# Mutating an antibody Fv against a bacterial pleckstrin homology domain

The starting design is an antibody Fv that sits across a short helix and neighbouring loops of its target, a bacterial pleckstrin homology domain-containing protein from Actinomycetes. Every structure and every change in affinity described here is computed rather than measured.

Target: MALAETTPAALVIRLEGLRRTFGRRRPLTIPWANVQQVYADERVARAYPGARWGVATHFPGVITLGSFRRAGRRTFWDVRDPARAIVVELSGEKYDRLVLEVADPARTLAAIEGARR

Starting design: VH: QVQLQESGPGLVKPSETLSLTCTVSGGSVSSEDYLWGWIRQPPGKGLEWIGSIIKGVPPFYNPSLKSRVTISVDTSKNQFSLKMNSMTAADTAVYYCARLRNMYDDDTGDPLGWTFDYWGQGTLVTVSS VL: QSALTQPPSVSGAPGQRVAISCTGSSANIYYGYGFHWYQQLPRTAPKLLIYGNDKRPSGVPDRFSGSQSGTSASLVITGLQPEDEADYFCQSWDYSHSAWVFGTGTKVTVL

Backbone model:
């Protein structure tokens, strides 16, 4: 699962294991100005992610992992259980959207909303 | 250092199934850090990726070969394997196993793409009646 | 397009410079992934020579260098030596086919 942490200046996304192997080695640090929206939506997390852009896999009902591209939008996915996924909408970043499985979506969303100004 | 060694038959009859095994030493096929792959090279010609596997993810296959290729891993023997159905003379090639590594920019941590950083010595497979 | 296009051969005298082109398409231009190069000596497996367009693994001499411009990559060998006579392949990801693709290969001949 992904770890979403907050600092006064930024949202920090850490990837480990397979997620790091298919994503990036260092934490993704996103200035709050670049975070447009964060929410949970199981329908979005189950959706077709687009064409595999990097090395990635999408088996409906099983796993969506890696980088995808659809209609010019670039997305990163780390989802086995869509009910535990959060969606992070971005601007000014390499990705336009992150769809990330976290341990507790409600707690994670509350922490992110509390840290955003 | 990781080492890879292909094993299997050097001669396959047309329409039959090729079965090759790659034995890994100095590393683990169950590592979450690497893909394990098969590549072939017809005599005097270029390289073609066949497919690759990493534990916990469905195998990745070259779309042009996907209908007749199966790649699997045996963690107890530290091996991964290739099966290719319906062999023809056009499938005559040297078959390599290799490790794939996603390379990263040391400064940014951004991925630079996957390389085949260690290769077996290759095994010639001839398809002939 | 399923393969990267390379010239079939290039040649040079010892000490000279040769360049090998690798022509891709927009399908090879994606998300930070670079072009990679392999050297294949006669009757041996390929060996990683350049990764991420321009980076050398440990043990690769600095007379080997790489670059990328647009949808193409280039490998340059300066100070050409007899042991550089080999086949050279570029490699990239093709996101439209979701496949790793190799170049058609270039034989370098040292005169």
């Amino acid at each position: 699962m992904a770890l979403a942490e907050t600092t006064p200046a930024a949202l920090v996304i850490r990837l480990e294991g397979l997620r790091r192997t298919f994503g990036r080695r260092r934490p993704l640090t996103i200035p709050w100005a670049n975070v447009q929206q964060v929410y949970a939506d199981e329908r979005v997390a189950r959706a077709y992610p687009g064409a595999r852009w990097g090395v990635a896999t999408h088996f409906p009902g099983v796993i969506t992992l890696g980088s995808f591209r659809r209609a010019g939008r670039r997305t990163f996915w780390d989802v086995r259980d869509p009910a535990r996924a959060i969606v992070v909408e971005l601007s000014g970043e390499k990705y336009d959207r992150l769809v990330l499985e976290v341990a507790d979506p409600a707690r994670t969303l509350a922490a992110i909303e509390g840290a955003r100004r | 250092q990781v080492q890879l060694q292909e094993s299997g038959p050097g001669l396959v009859k047309p329409s039959e199934t090729l079965s090759l095994t790659c034995t890994v030493s100095g590393g683990s096929v169950s590592s979450e850090d690497y893909l394990w792959g098969w590549i072939r090279q017809p005599p005097g010609k270029g390289l073609e990726w066949i497919g690759s596997i990493i534990k916990g993810v469905p195998p990745f296959y070259n779309p042009s070969l996907k209908s007749r290729v199966t790649i699997s891993v045996d963690t107890s023997k530290n091996q991964f394997s290739l099966k290719m159905n319906s062999m023809t003379a056009a499938d005559t090639a040297v078959y390599y196993c290799a490790r794939l590594r996603n390379m990263y920019d040391d400064d940014t941590g951004d991925p630079l793409g996957w390389t085949f950083d260690y290769w077996g010595q290759g095994t010639l497979v001839t398809v002939s009646s | 397009q399923s393969a990267l296009t390379q010239p079939p051969s290039v040649s040079g005298a010892p000490g000279q410079r040769v360049a090998i082109s690798c022509t891709g398409s927009s399908a090879n231009i994606y998300y930070g992934y670079g072009f990679h190069w392999y050297q294949q000596l006669p009757r041996t497996a390929p060996k990683l020579l350049i990764y991420g367009n321009d980076k050398r693994p440990s043990g690769v001499p600095d007379r080997f260098s790489g670059s990328q411009s647009g949808t193409s990559a280039s490998l340059v060998i300066t100070g050409l030596q007899p042991e550089d006579e080999a086949d050279y392949f570029c490699q990239s990801w093709d996101y439209s086919h979701s496949a790793w693709v190799f170049g058609t290969g270039t034989k370098v001949t040292v005169l």

Numbering is sequential along each chain. Binder residues are marked VH or VL, and unmarked residues belong to the target.

VH covers hydrophobic Leu18, Phe22 and Val55 and forms salt bridges with Arg20, Arg24 and Lys94. VL places aromatic side chains around Trp53, Gly54 and Val55. Each mutant is compared with the baseline, the best design so far.

## 1. VH P58Y

VH Pro58, in CDR-H2, rests against Phe59 and Ile63. When you put P58Y into the binder, predicted affinity falls sharply. No reliable pose emerges. Tyrosine may be too bulky here, or the loop may need proline's rigidity.

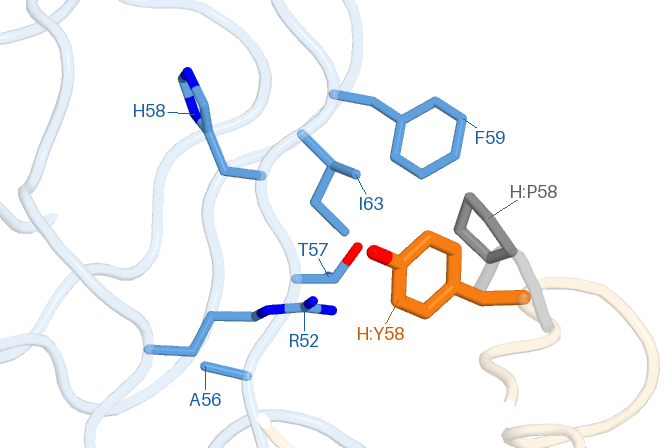
VH P58Y is overlaid near Phe59 and Ile63, with the old side chain gray, the new one orange and target residues blue. Only one of the repeated predictions is pictured each time, with dashes for its possible hydrogen bonds; the text goes by what most predictions agree on, which may be fewer bonds.

## 2. VH V57I, N102L; VL Y31E, W93D

VH Val57 touches Leu18, Phe22 and Thr57, and VH Asn102 hydrogen-bonds to the Thr21 backbone. VL Tyr31 meets Trp53 and Tyr95, while VL Trp93 covers Gly54 and Val55. These mutations severely compromise predicted affinity. The pose is uncertain. Replacing aromatics with acids plausibly costs packing, but no single mutation can be blamed.

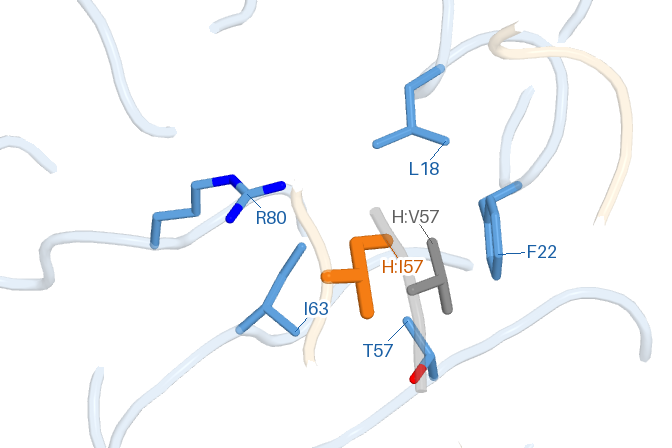
VH V57I is shown with Leu18, Phe22 and Thr57.

## 3. VH F60S

VH Phe60 lies against Phe22, Val55, Ala56 and Thr57. Grafting F60S onto the baseline loosens its predicted grip. The mutant cannot be placed reliably, and small, polar serine probably leaves this hydrophobic patch uncovered.

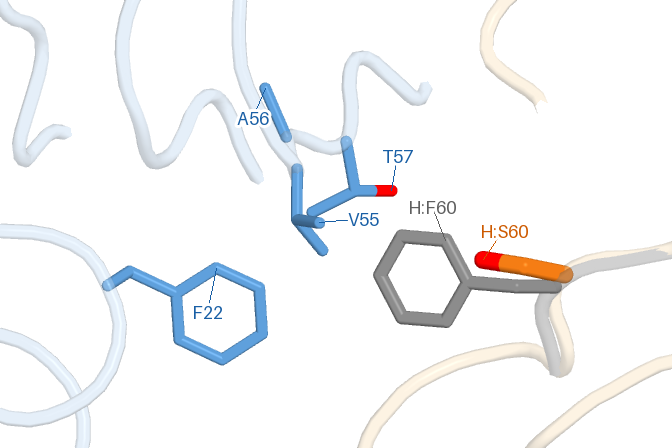
VH F60S is overlaid near Phe22 and Val55.

## 4. VL Y31V

VL Tyr31, in CDR-L1, contacts Trp53 and Tyr95, hydrogen-bonding to the latter. The Y31V substitution greatly reduces computed affinity. No convincing pose results. Valine presumably lacks the reach of tyrosine's ring and hydroxyl.

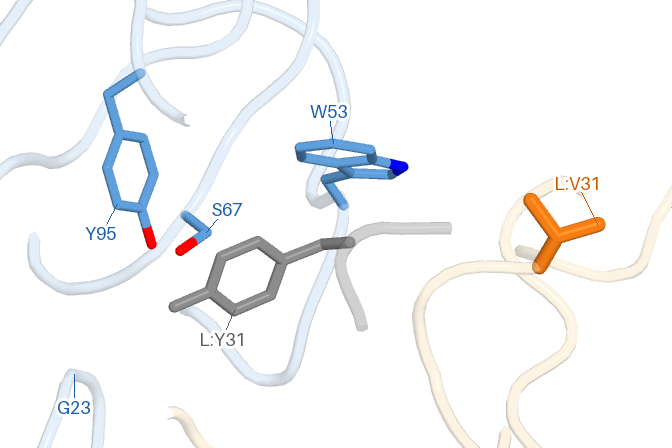
VL Y31V is overlaid near Trp53 and Tyr95.

## 5. VH D33E, D110E; VL W93Y

VH Asp33 pairs with Arg20, VH Asp110 pairs with Arg24 and Lys94, and VL Trp93 covers Gly54 and Val55. This mutant's engagement is predicted to intensify, and it becomes the baseline.

VH Glu110 keeps both salt bridges, but VH Glu33 only grazes Thr21 and VL Tyr93 retains just Gly54. Elsewhere, hydrogen bonds to Thr21 and Arg24 disappear. These contacts do not explain the gain.

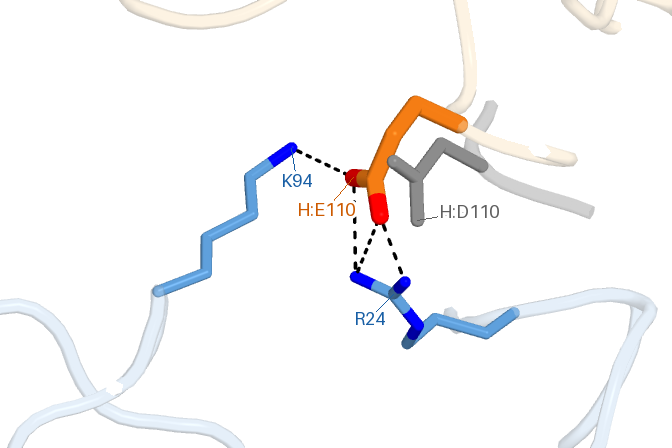
VH D110E is shown with Arg24 and Lys94.

## 6. VH L35V, Y104R; VL Y31F, S98N

VH Leu35 touches Val55, and VH Tyr104 lies against Arg25. VL Tyr31 now meets Trp53 and Arg74, while VL Ser98 brushes Arg52. When you introduce these mutations, predicted affinity falls steeply. The pose is unresolved. Repulsion between VH Arg104 and the target's arginine-rich loop is one possible cause.

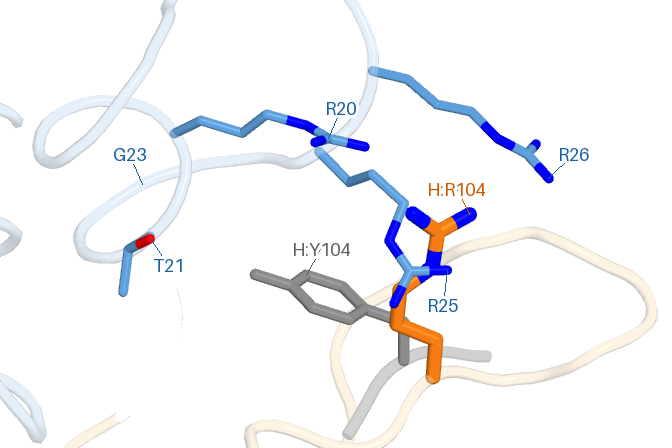
VH Y104R is overlaid near Arg20, Arg25 and Arg26.

## 7. VH E33D, K55Y, E110Y; VL Y30G

VH Glu33 grazes Thr21, VH Lys55 grazes Leu18, and VH Glu110 bridges Arg24 and Lys94. VL Tyr30 contacts Trp53 and Arg69. The mutations badly compromise modelled affinity, leaving no dependable pose. Losing either the negative charge or the VL ring could contribute.

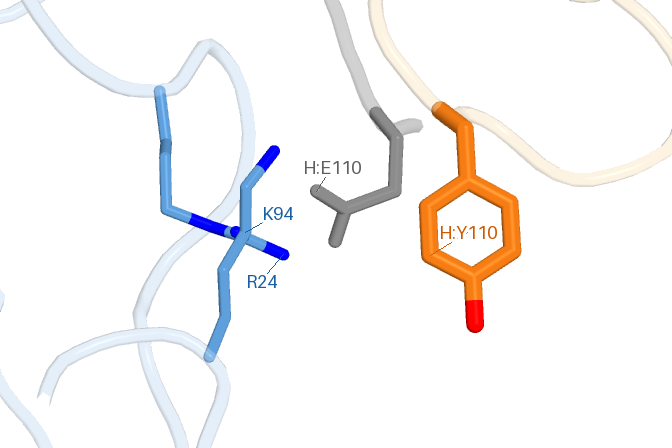
VH E110Y is overlaid near Arg24 and Lys94.

## 8. VH I54L

VH Ile54 nestles against Leu18 and Phe22 on the helix. Grafting I54L onto the baseline greatly loosens its expected grip. No clear pose emerges. Since both side chains are hydrophobic and equal in size, the position of the branch probably matters.

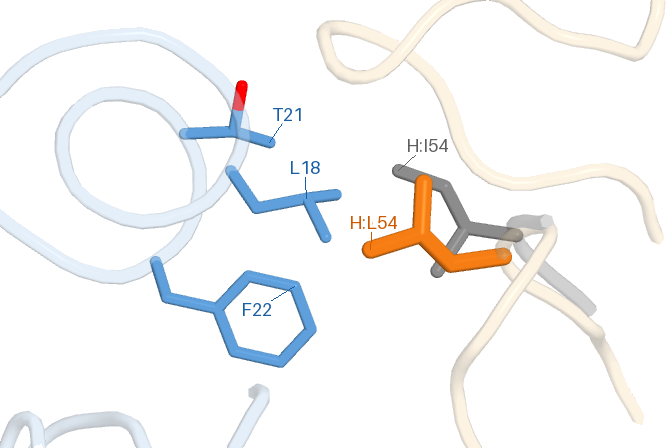
VH I54L is overlaid near Leu18 and Phe22.

## 9. VH L35Y, I54N; VL Y30V, Y31E

VH Leu35 touches Val55, and VH Ile54 meets the helix. VL Tyr30 and VL Tyr31 share Trp53 and reach Arg69 and Arg74, respectively. These substitutions strongly reduce predicted affinity. Placement is uncertain, and packing may suffer in both chains.

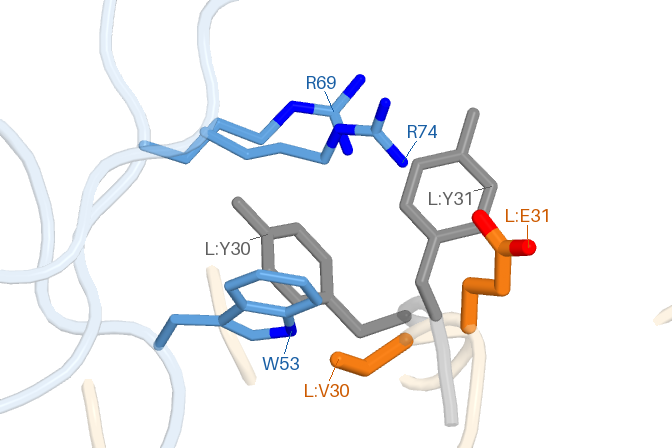
VL Y31E and Y30V are overlaid near Trp53, Arg69 and Arg74.

## 10. VH G109N

VH Gly109, in CDR-H3, makes only glancing contact with Arg26. The G109N mutant's engagement is expected to intensify, so it becomes the baseline.

The asparagine hydrogen-bonds to Arg25 and lies against Arg25 and Arg26. VL Tyr95 gains contact with Gly54, while VH Asp106 loses its backbone hydrogen bond to Arg26. A polar side chain likely helps by engaging arginines that glycine can scarcely reach.

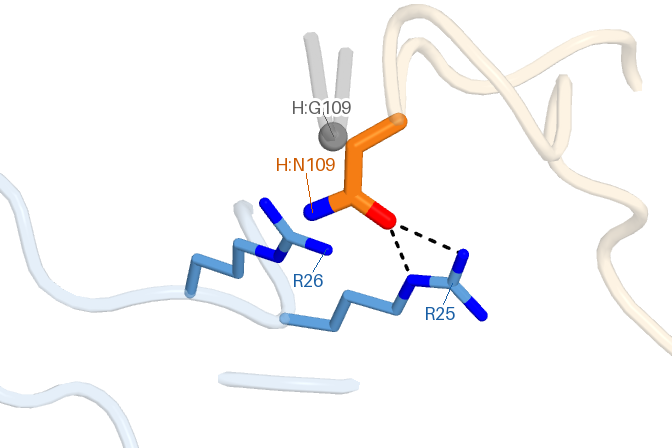
VH G109N is shown with Arg25 and Arg26.

## 11. VH E32I, E33D, K55Y; VL Y33F

VH Glu32 contacts Gly17 and Leu18, and its backbone hydrogen-bonds to Thr21. VH Glu33 brushes Thr21, VH Lys55 brushes Leu18, and VL Tyr33 skims Gly54 and Val55. When you make these mutations, computed affinity falls sharply.

The Fv adopts a different pose. VH Ile32 meets Thr21, Phe22 and Val55, VH Tyr55 meets Leu18, and VL Phe33 reaches Pro60, while VH Asp33 has no stable partner. The added hydrophobic surface may favor a poorer arrangement.

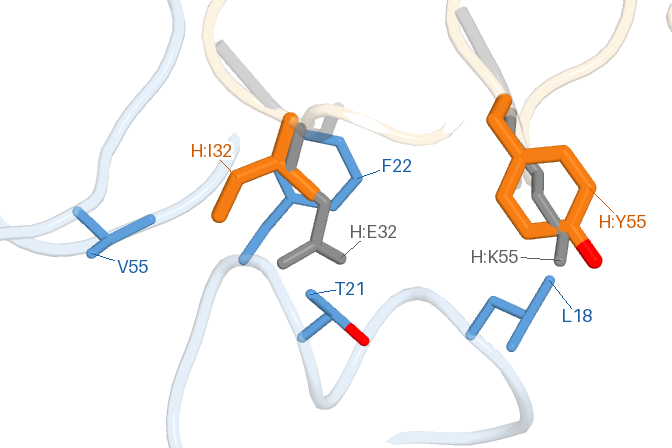
VH E32I and K55Y are shown with Leu18, Thr21, Phe22 and Val55.

## 12. VL Y30W, P57A, Y93W, H97R

VL Tyr30 touches Trp53 and VL Tyr93 touches Gly54, whereas VL Pro57 and VL His97 make no lasting contact. The mutations boost predicted affinity, and all enter the baseline.

The pose shifts. VL Trp30 spreads across Trp53, Ser67, Phe68, Arg69, Arg74 and Tyr95. The restored VL Trp93 lies along Arg52, Trp53 and Gly54, hydrogen-bonding to the Arg52 backbone. VL Ala57 and VL Arg97 still lack partners. The tryptophans are the likeliest contributors, since broad indole rings suit aromatic and arginine neighbours, but neither is introduced alone.

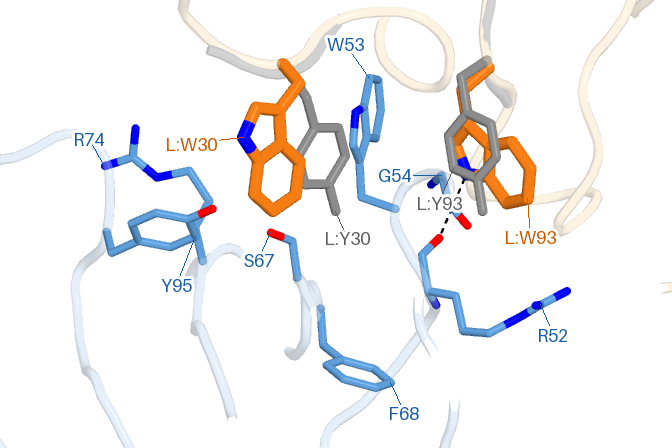
VL Y30W and Y93W are shown with Arg52, Trp53, Phe68 and Arg74.

## 13. VL W93V

VL Trp93, in CDR-L3, holds the loop from Arg52 to Gly54. Grafting W93V onto the baseline greatly loosens its modelled grip. In a shifted pose, valine touches Phe59 instead, and VH Glu110 loses its bridge to Lys94. An aromatic ring here probably helps orient the whole Fv.

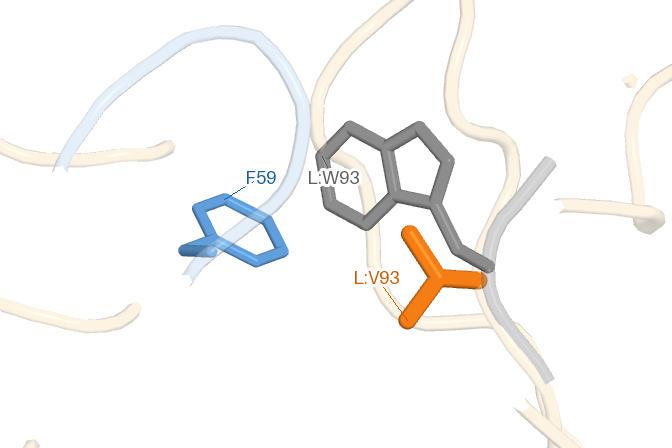
VL W93V is shown with Phe59.

## 14. VL Y31Q

VL Tyr31 now leans on Arg74. The Y31Q substitution sharply reduces predicted affinity, and no trustworthy pose remains. Glutamine can hydrogen-bond, so polarity alone apparently cannot replace tyrosine.

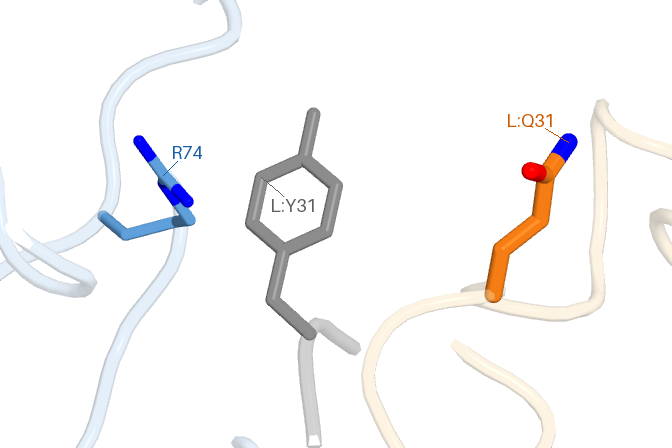
VL Y31Q is overlaid near Arg74.

## 15. VH E33D, T108D; VL W30Y, W93Y

VH Glu33 grazes Thr21, the VH Thr108 backbone hydrogen-bonds to Arg26, and both VL tryptophans contact Trp53 and its surroundings. This mutant's engagement is predicted to fade greatly.

The pose shifts, with VH Asp33 forming a salt bridge to Arg20 and VH Asp108 to Lys94. However, VL Tyr30 retains only Trp53, and VL Tyr93 merely brushes Arg52. The new charge pairs seem unable to repay the lost packing.

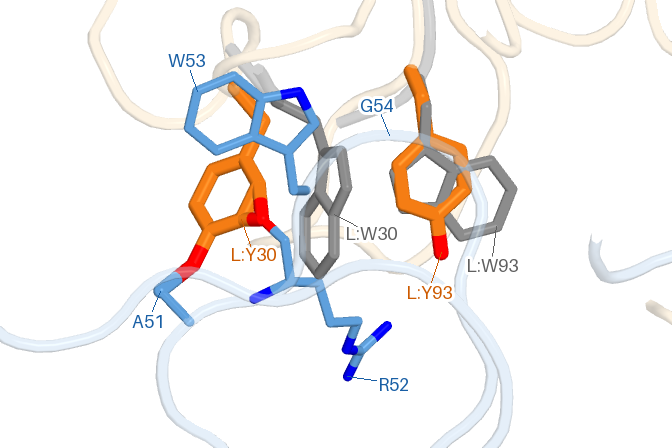
VL W30Y and W93Y are shown with Arg52, Trp53 and Gly54.

## 16. VH L35G; VL S26T, Y31F

VH Leu35 contacts Val55, VL Ser26 skims Arg69, and VL Tyr31 rests on Arg74. When you put in these mutations, predicted affinity falls steeply. The pose is uncertain. Losing leucine's bulk or tyrosine's hydroxyl could matter, but the effects cannot be separated.

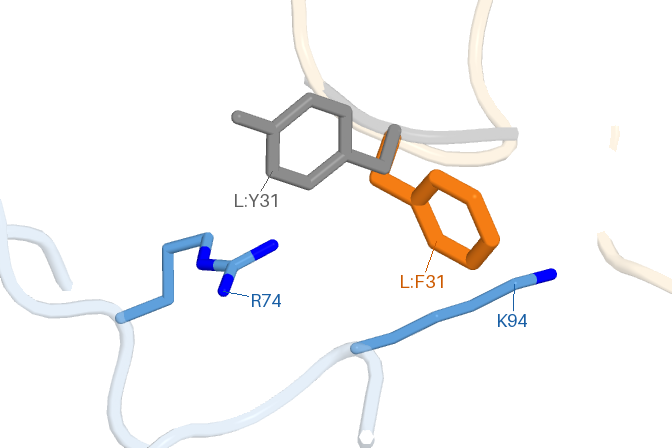
VL Y31F is overlaid near Arg74 and Lys94.

## What this target wants

The best design is mutant 12, predicted to bind far better than the start and with a confidently modelled interface. It carries VH D33E, G109N and D110E with VL Y30W, P57A and H97R.

Final design: VH: QVQLQESGPGLVKPSETLSLTCTVSGGSVSSEEYLWGWIRQPPGKGLEWIGSIIKGVPPFYNPSLKSRVTISVDTSKNQFSLKMNSMTAADTAVYYCARLRNMYDDDTNEPLGWTFDYWGQGTLVTVSS VL: QSALTQPPSVSGAPGQRVAISCTGSSANIWYGYGFHWYQQLPRTAPKLLIYGNDKRASGVPDRFSGSQSGTSASLVITGLQPEDEADYFCQSWDYSRSAWVFGTGTKVTVL

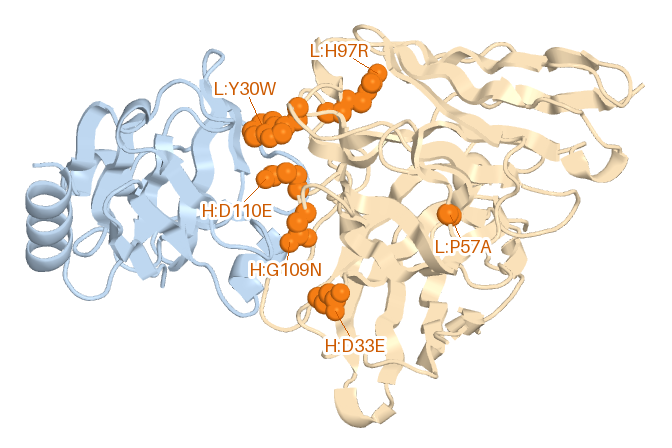
The final complex shows the target in pale blue, the binder in pale orange and side chains that differ from the start as orange spheres.

The predictions favor aromatics around Trp53 and the nearby arginines: tryptophan at VL 30 and VL 93, and tyrosine at VL 31. Over Leu18, Phe22 and Val55, they favor closely fitted hydrophobic side chains, especially VH Ile54 and VH Phe60, with VH Pro58 retained in the same loop. Along the basic stretch from Arg24 to Arg26, they favor a hydrogen-bonding asparagine at VH 109, and every baseline keeps an acid at VH 110 for Arg24 and Lys94.

The predictions disfavor replacing interface aromatics with small or polar residues, and even rebranching VH Ile54. Combined mutations also caution, less conclusively, against positive charge at VH 104 and against trading aromatic packing for extra salt bridges.